Researcher: The target is a winged helix-turn-helix transcriptional regulator from an Acidobacteriota bacterium: MTLTRLARAVQTHKAIAHPVRLRMLLMLRESPLCGCQIGAVVKLAASTISEHLSELKKAGLVVEKKEGRWVEYSLVDDTATETLLAAISPGFERDATVRADAILVKALKRVPLEELCSVDLDLTQLERPAVATALERAERLLTER

The starting minibinder is: DDDEELLLFYYVFLAESGLPEVARRMSERRATAEQAREVFSHAEDGDREAAERALREQGFPLN

Modelled complex:
Amino acid sequence: MTLTRLARAVQTHKAIAHPVRLRMLLMLRESPLCGCQIGAVVKLAASTISEHLSELKKAGLVVEKKEGRWVEYSLVDDTATETLLAAISPGFERDATVRADAILVKALKRVPLEELCSVDLDLTQLERPAVATALERAERLLTER
Amino acid sequence: DDDEELLLFYYVFLAESGLPEVARRMSERRATAEQAREVFSHAEDGDREAAERALREQGFPLN
Repeated sequence: MTLTRLARAVQTHKAIAHPVRLRMLLMLRESPLCGCQIGAVVKLAASTISEHLSELKKAGLVVEKKEGRWVEYSLVDDTATETLLAAISPGFERDATVRADAILVKALKRVPLEELCSVDLDLTQLERPAVATALERAERLLTER
Repeated sequence: DDDEELLLFYYVFLAESGLPEVARRMSERRATAEQAREVFSHAEDGDREAAERALREQGFPLN
């Protein structure tokens, strides 16, 4: 039996209508990311990140791939996922949290994973000026709300 | 905010119901929940042309 359009929309909405999961989808739209990169941006423990990513995988929106000792996450590469995110992302591009996430993702992509994943969510331990600047910019965006 | 979650649902429905460009345009132009609800109601009734017309009349043409 095929789900109705409304029922399917409800199911998709349930998977993405969570602040952390929506942020993850929007970050992954920019680039595939490893769990520690995602965790560092949203400031959540690895187990919580894994639970959210599992929900997105069950919904068919995210896939994982083992890259050495780390797991890399990316959006499912199909038209439906691309169409959905293209339709919803413009409404969030000025959101302070989404903008702060993007700033941090950009800075963290320049950090080798072995170095980043060793600091356990404390990005100040990286001693990298670009990361410190990104953290300050992100914090400023968020505190203006 | 409350309107952002409601808008997200409307955009999901439109995108999955074959009207992704309508959802994209409303998202780009930051349609209000009331504007999006009007477009959503036509899409829910299956009237694609009425949904597109409502979008144009609100100032959100697809092009």

Where is the site?

Modeller: It spans two mostly helical stretches of the target, Thr2 to Ala17 and Thr83 to Arg94. Every structure and binding verdict here comes from prediction, not measurement. Each design mutates the reference, meaning the best binder so far, and is compared with it.

Researcher: What happens with Ala15Arg and Glu16Met in the binder's first helix, plus Gly46Asp in a loop?

Modeller: The starting binder has no reliable placement on the target, so its residues have no assignable contacts. This design ranks lower. Its placement is uncertain too, leaving no contacts to explain the drop.

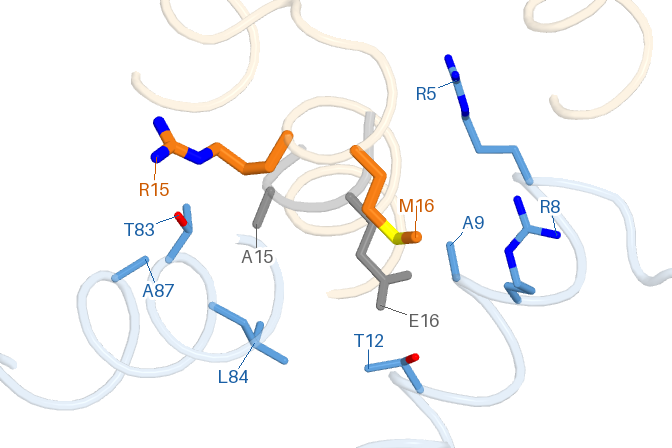
Glu16Met and Ala15Arg, with old side chains gray, new ones orange and target residues blue, including Arg8, Thr12 and Leu84. Dashes in these pictures mark polar contacts in a single prediction; the discussion ignores those that don't recur across predictions.

Researcher: And Glu4Asp in the first helix, with Ala23Arg and Ser27Leu in the second?

Modeller: The calculation disfavors them. They shorten an acid and enlarge two small side chains without settling the binder anywhere.

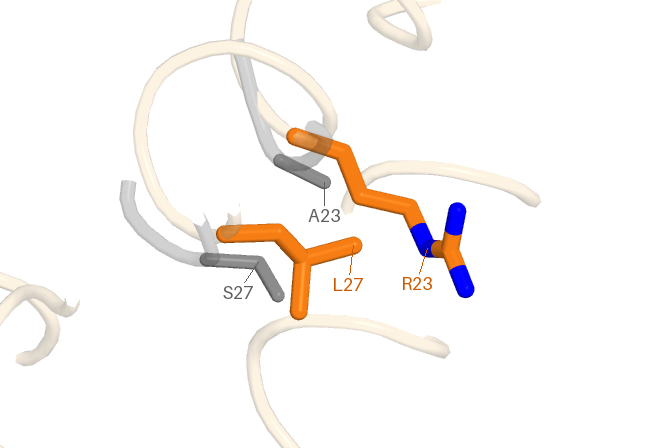
Ser27Leu and Ala23Arg, with the old binder overlaid on the new pose and no target residue near enough to draw.

Researcher: What about Leu8Pro and Phe9Asn, neighbors in the first helix?

Modeller: That design ranks lower, with no clear docking. Proline lacks the backbone hydrogen that helices bond through, and two large hydrophobic side chains are gone, so either folding or packing may suffer.

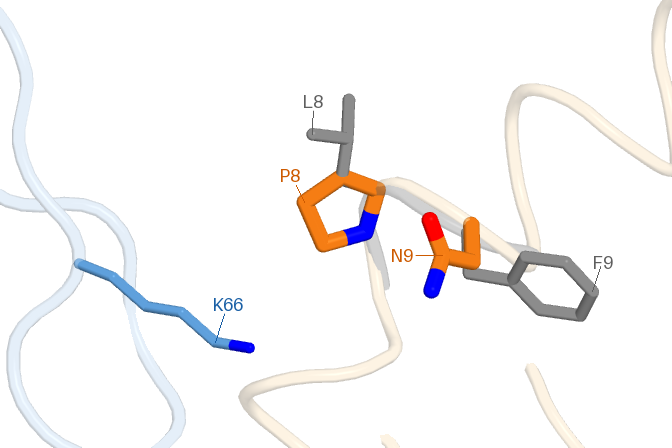
Leu8Pro and Phe9Asn with target Lys66, the old binder overlaid on the new pose.

Researcher: How do Glu5Trp and Glu16Tyr fare in that helix?

Modeller: They are disfavored. Trading two acids for aromatic rings offers more surface to bury, but no dependable interface emerges.

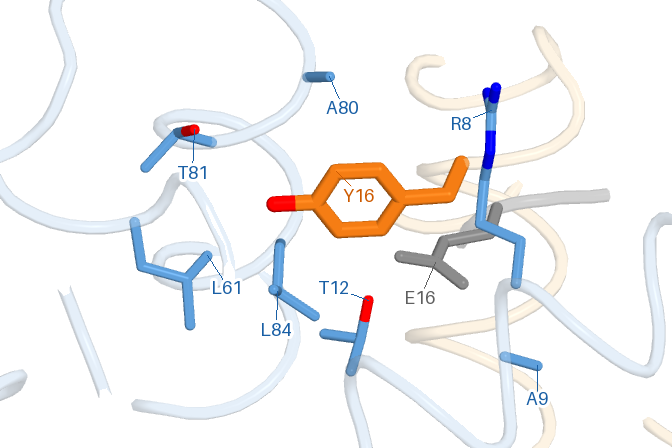
Glu16Tyr with target residues including Arg8, Thr12 and Leu84.

Researcher: Suppose Leu8Ile is paired with Arg24Asp in the second helix?

Modeller: The pair ranks lower, and the binder's position stays unresolved. Isoleucine branches near the backbone and suits helices less than leucine, but the charge reversal could equally be responsible.

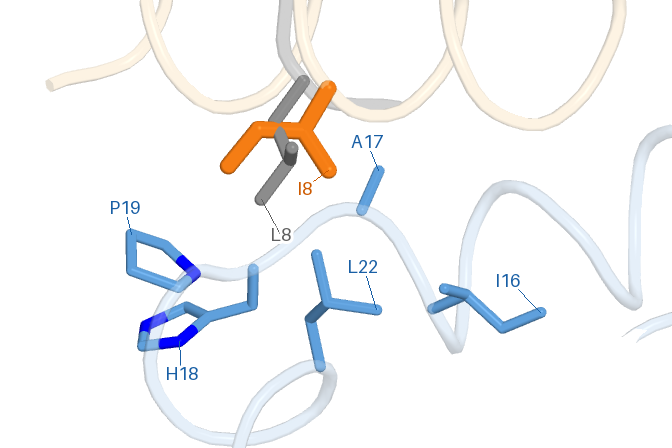
Leu8Ile with target residues including Ile16, Ala17 and His18, the old binder overlaid.

Researcher: What do Leu8Trp and Phe13Leu do in the first helix?

Modeller: The calculation disfavors this design. Both positions stay hydrophobic while bulk shifts from one to the other, and the geometry is too doubtful to show which change matters.

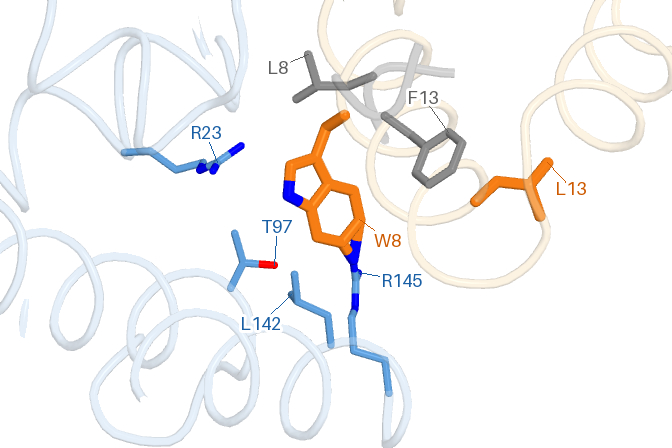
Leu8Trp and Phe13Leu with target Arg23, Thr97, Leu142 and Arg145, the old binder overlaid.

Researcher: And one mutation in each of the three helices, Tyr11Phe, Ala23Leu and Ala43Phe?

Modeller: Together they rank lower. All three make the binder more hydrophobic, yet it finds no definite place on the target.

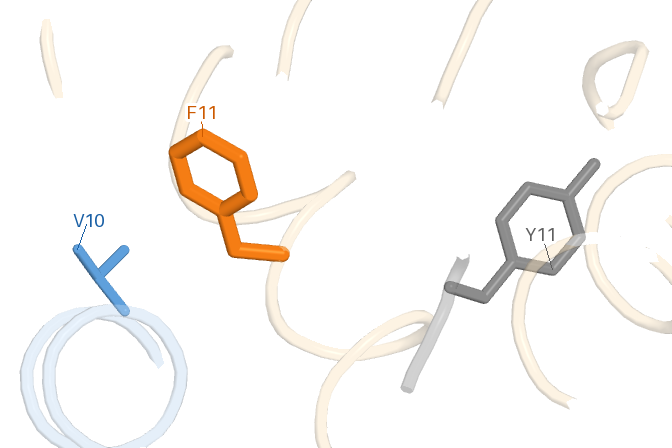
Tyr11Phe with target Val10, the old binder overlaid.

Researcher: What about Pro20Met and Ala23Ser, early in the second helix?

Modeller: They are disfavored, with no trustworthy contacts to interpret. Losing a rigid proline and a helix-friendly alanine might loosen this segment.

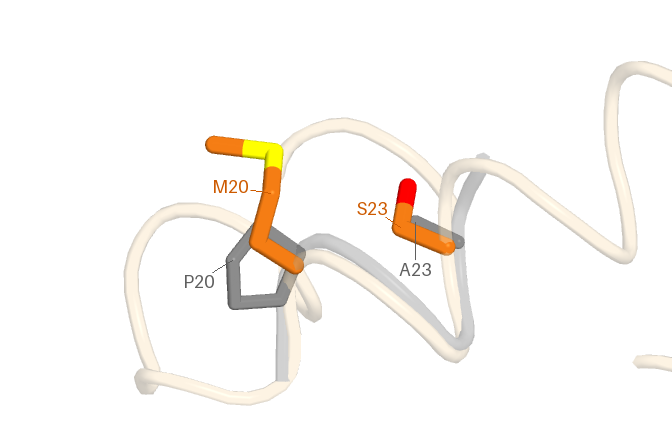
Pro20Met and Ala23Ser, with the old binder overlaid and no target residue within drawing range.

Researcher: How does the combination of Leu8Phe, Ala15Ser and Arg24Ile compare?

Modeller: It ranks below the reference. The first helix gains a ring and a hydroxyl, and the second loses a positive charge. Docking remains ambiguous, so the cause is open.

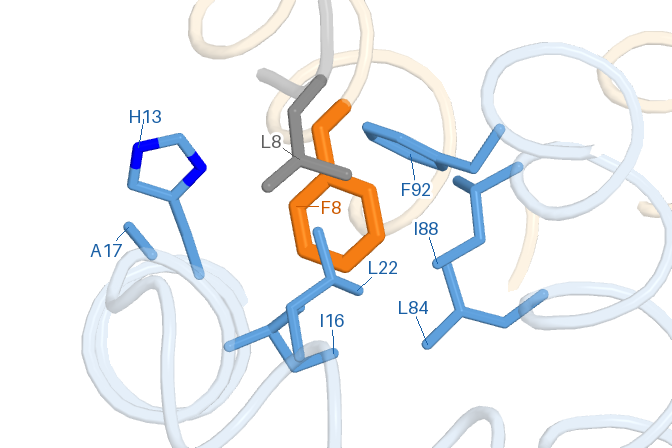
Leu8Phe with target residues including His13, Ile16, Ala17 and Ile88.

Researcher: And Leu8Ala with Glu16Lys?

Modeller: The calculation disfavors the pair, again without a firm placement. Alanine removes hydrophobic surface from the first helix and lysine reverses a charge, and either could contribute.

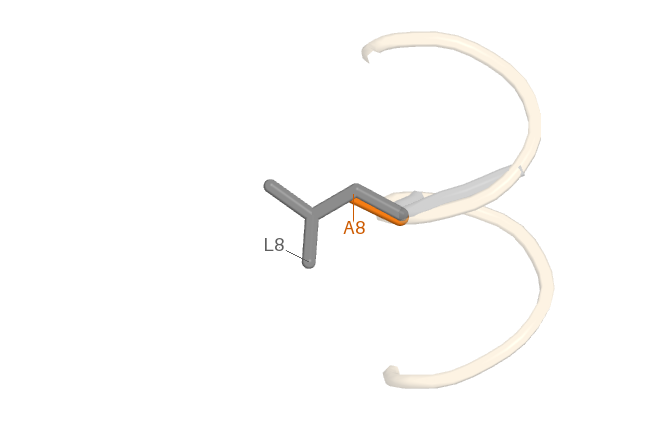
Leu8Ala, with the old binder overlaid and no target residue near enough to draw.

Researcher: What follows from Glu5Asn, Phe9Thr and Phe13Glu?

Modeller: A lower rank, and an undefined interface. These positions line one face of the first helix, so replacing both rings with polar groups plausibly removes a surface that could be buried.

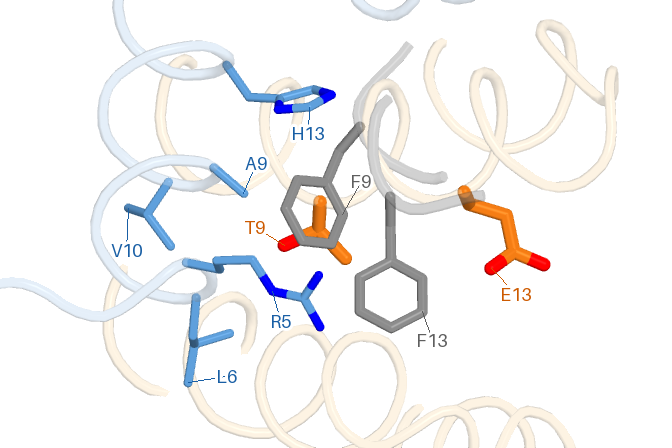
Phe9Thr and Phe13Glu with target Arg5, Leu6, Ala9, Val10 and His13.

Researcher: How about Phe9Ser, with Pro20Tyr and Ser27Gly in the second helix?

Modeller: That design is disfavored and its orientation is uncertain. The lost phenylalanine or a flexible glycine within a helix may be the cost.

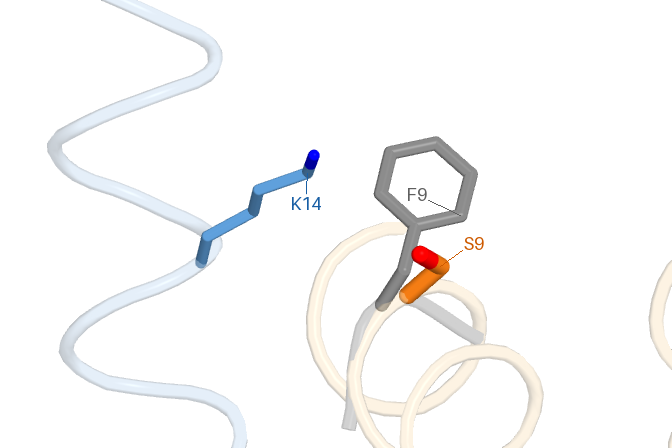
Phe9Ser with target Lys14, the old binder overlaid.

Researcher: And Ala43Asp with Glu44Tyr in the third helix?

Modeller: They rank lower. Shifting a negative charge by one position and adding a ring yields no credible contacts to explain why. The starting binder is still the reference, with no mutations carried forward.

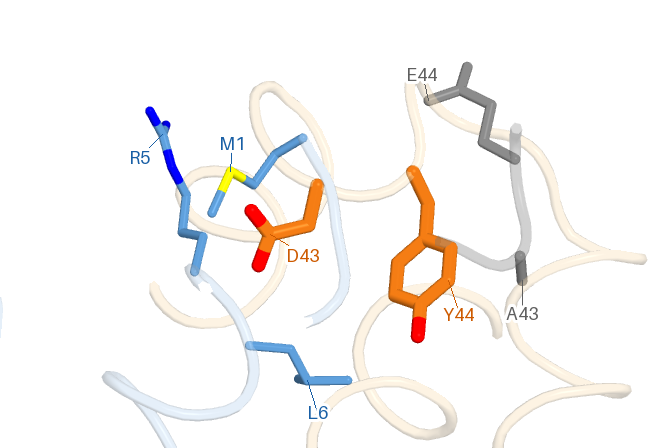
Ala43Asp and Glu44Tyr with target Met1, Arg5 and Leu6, the old binder overlaid.

Researcher: What about Glu5Asp, Phe13Tyr and Glu16Gln in the first helix?

Modeller: This design ranks far higher and becomes the reference, with a well-defined placement. The binder's Asp5 hydrogen-bonds to target His13, including through a backbone interaction. Its Tyr13 lies against target Arg5, Leu6 and Ala9. Its Gln16 rests on target Arg8 and hydrogen-bonds to target Thr12 and the backbone of Ala9.

Unlike charged glutamate, glutamine can donate hydrogen bonds as well as accept them, which probably suits a backbone carbonyl and a threonine hydroxyl. Tyrosine keeps a ring for packing while adding a polar tip, and the shorter aspartate may meet the histidine at a better distance. The three arrive together, so none can take the credit alone.

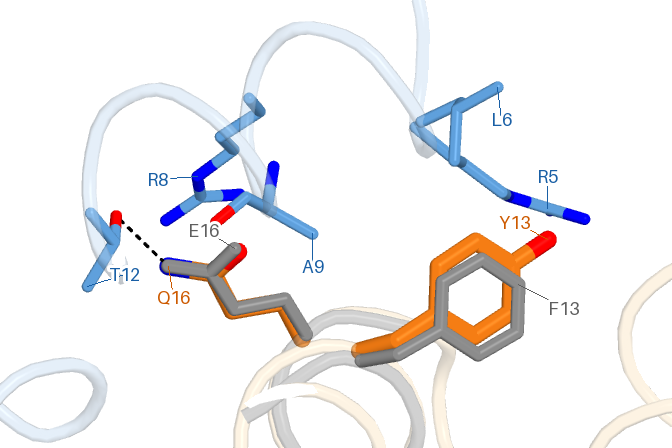
Glu16Gln and Phe13Tyr with target Arg5, Leu6, Arg8, Ala9 and Thr12.

Researcher: How do Val12Leu in the first helix and Arg30Gly in a loop fare?

Modeller: In the reference, Val12 nestles against target Ala9, Thr12 and Leu84, while Arg30 touches target Arg94 despite their shared positive charge. The design ranks far lower and is dropped. Its placement is no longer reliable. Removing a repulsion ought to help, so leucine may be too large for the space valine fills. However, glycine also removes packing and may loosen the loop.

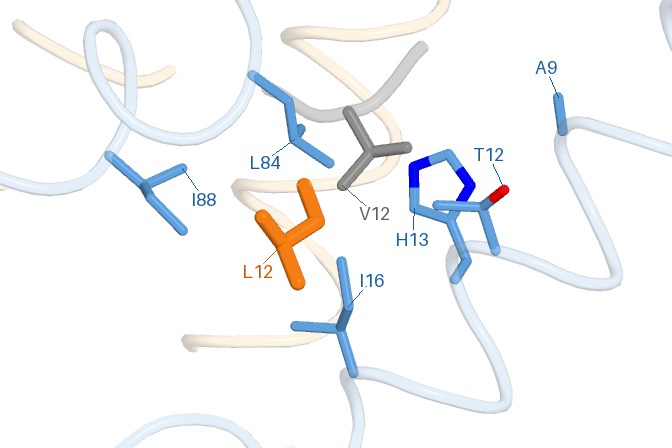
Val12Leu with target residues including Ala9, Thr12 and Leu84.

Researcher: And Asp5Glu, Val12Phe and Glu44Met?

Modeller: Beforehand, the binder's Asp5 bonds to target His13, its Val12 bridges both stretches of the site, and its Glu44 only grazes target Leu6. The calculation strongly disfavors the design, so the reference stands. The defined interface disappears. Crowding at binder position 12 would fit both the leucine and phenylalanine results, but neither is tested alone, and lengthening Asp5 could also disturb its hydrogen bonds.

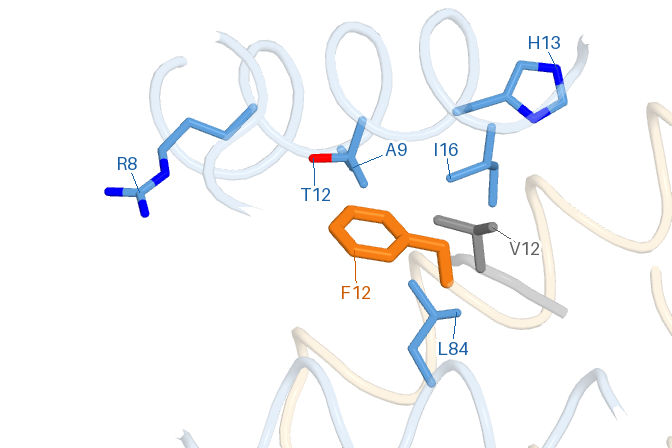
Val12Phe with target residues including Ala9, Thr12, His13 and Leu84.

Researcher: What about Pro20Gly in the second helix and Asp45Glu in the third?

Modeller: The binder's Pro20 leans on target Thr83, while its Asp45 has no consistent contact with the target. The design ranks higher and becomes the reference. Gly20 merely brushes target Thr83 and Ala87, and Glu45 finds no lasting target partner, but the binder's Ala15 now packs against Thr83. Removing the proline ring may let the first helix settle there, although an indirect effect of Asp45Glu cannot be excluded.

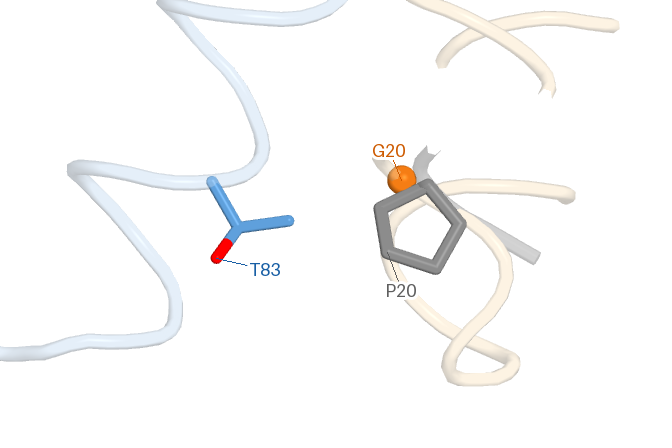
Pro20Gly with target Thr83.

Researcher: Which design is best overall?

Modeller: That one, carrying Glu5Asp, Phe13Tyr, Glu16Gln, Pro20Gly and Asp45Glu. It ranks far higher than the start, and its interface is predicted with confidence. Its sequence is: DDDEDLLLFYYVYLAQSGLGEVARRMSERRATAEQAREVFSHAEEGDREAAERALREQGFPLN

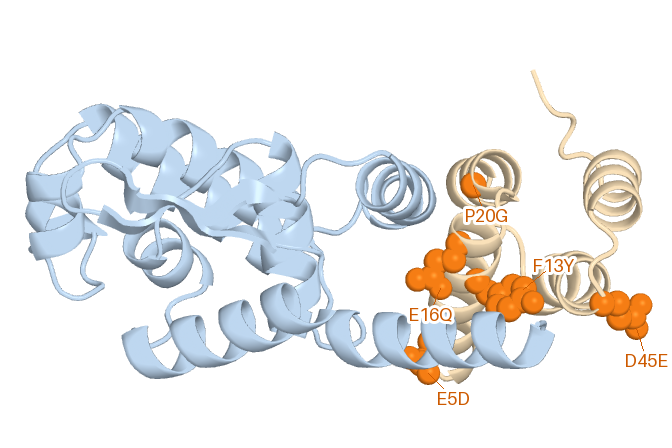
The whole final complex, with the target pale blue, the binder pale orange and side chains that differ from the start as orange spheres.

Researcher: What does this target want from a binder?

Modeller: The predictions favor a first helix with a hydrophobic face. The binder's Leu8 meets target His13, Ile16, Ala17 and Ile88, and its Tyr11 also reaches Ile88. Its aromatic Phe9 and Tyr13 cover the target's Leu6 and Ala9. Smaller residues fill in alongside, with binder Val12 against target Ala9, Thr12 and Leu84, and binder Ala15 against Thr83 and Leu84. Hydrogen-bonding groups flank this face: a short acid at binder position 5 for target His13, and an amide at 16 for target Thr12 and the Ala9 backbone.

The second helix adds support, with room left by a small residue at 20. Its Arg24 lies on target Ala86 and Ala87, its Ser27 hydrogen-bonds to the backbone of target Ala87 and Gly91, and both Ser27 and Glu28 touch target Pro90.

The predictions argue against enlarging the binder's Val12, replacing its Leu8 or making its Phe9 small and polar. Its Arg30 remains near target Arg94, but the design that removes it ranks far lower. These cautions all come from combined mutations, so each is an inference about what helps predicted binding.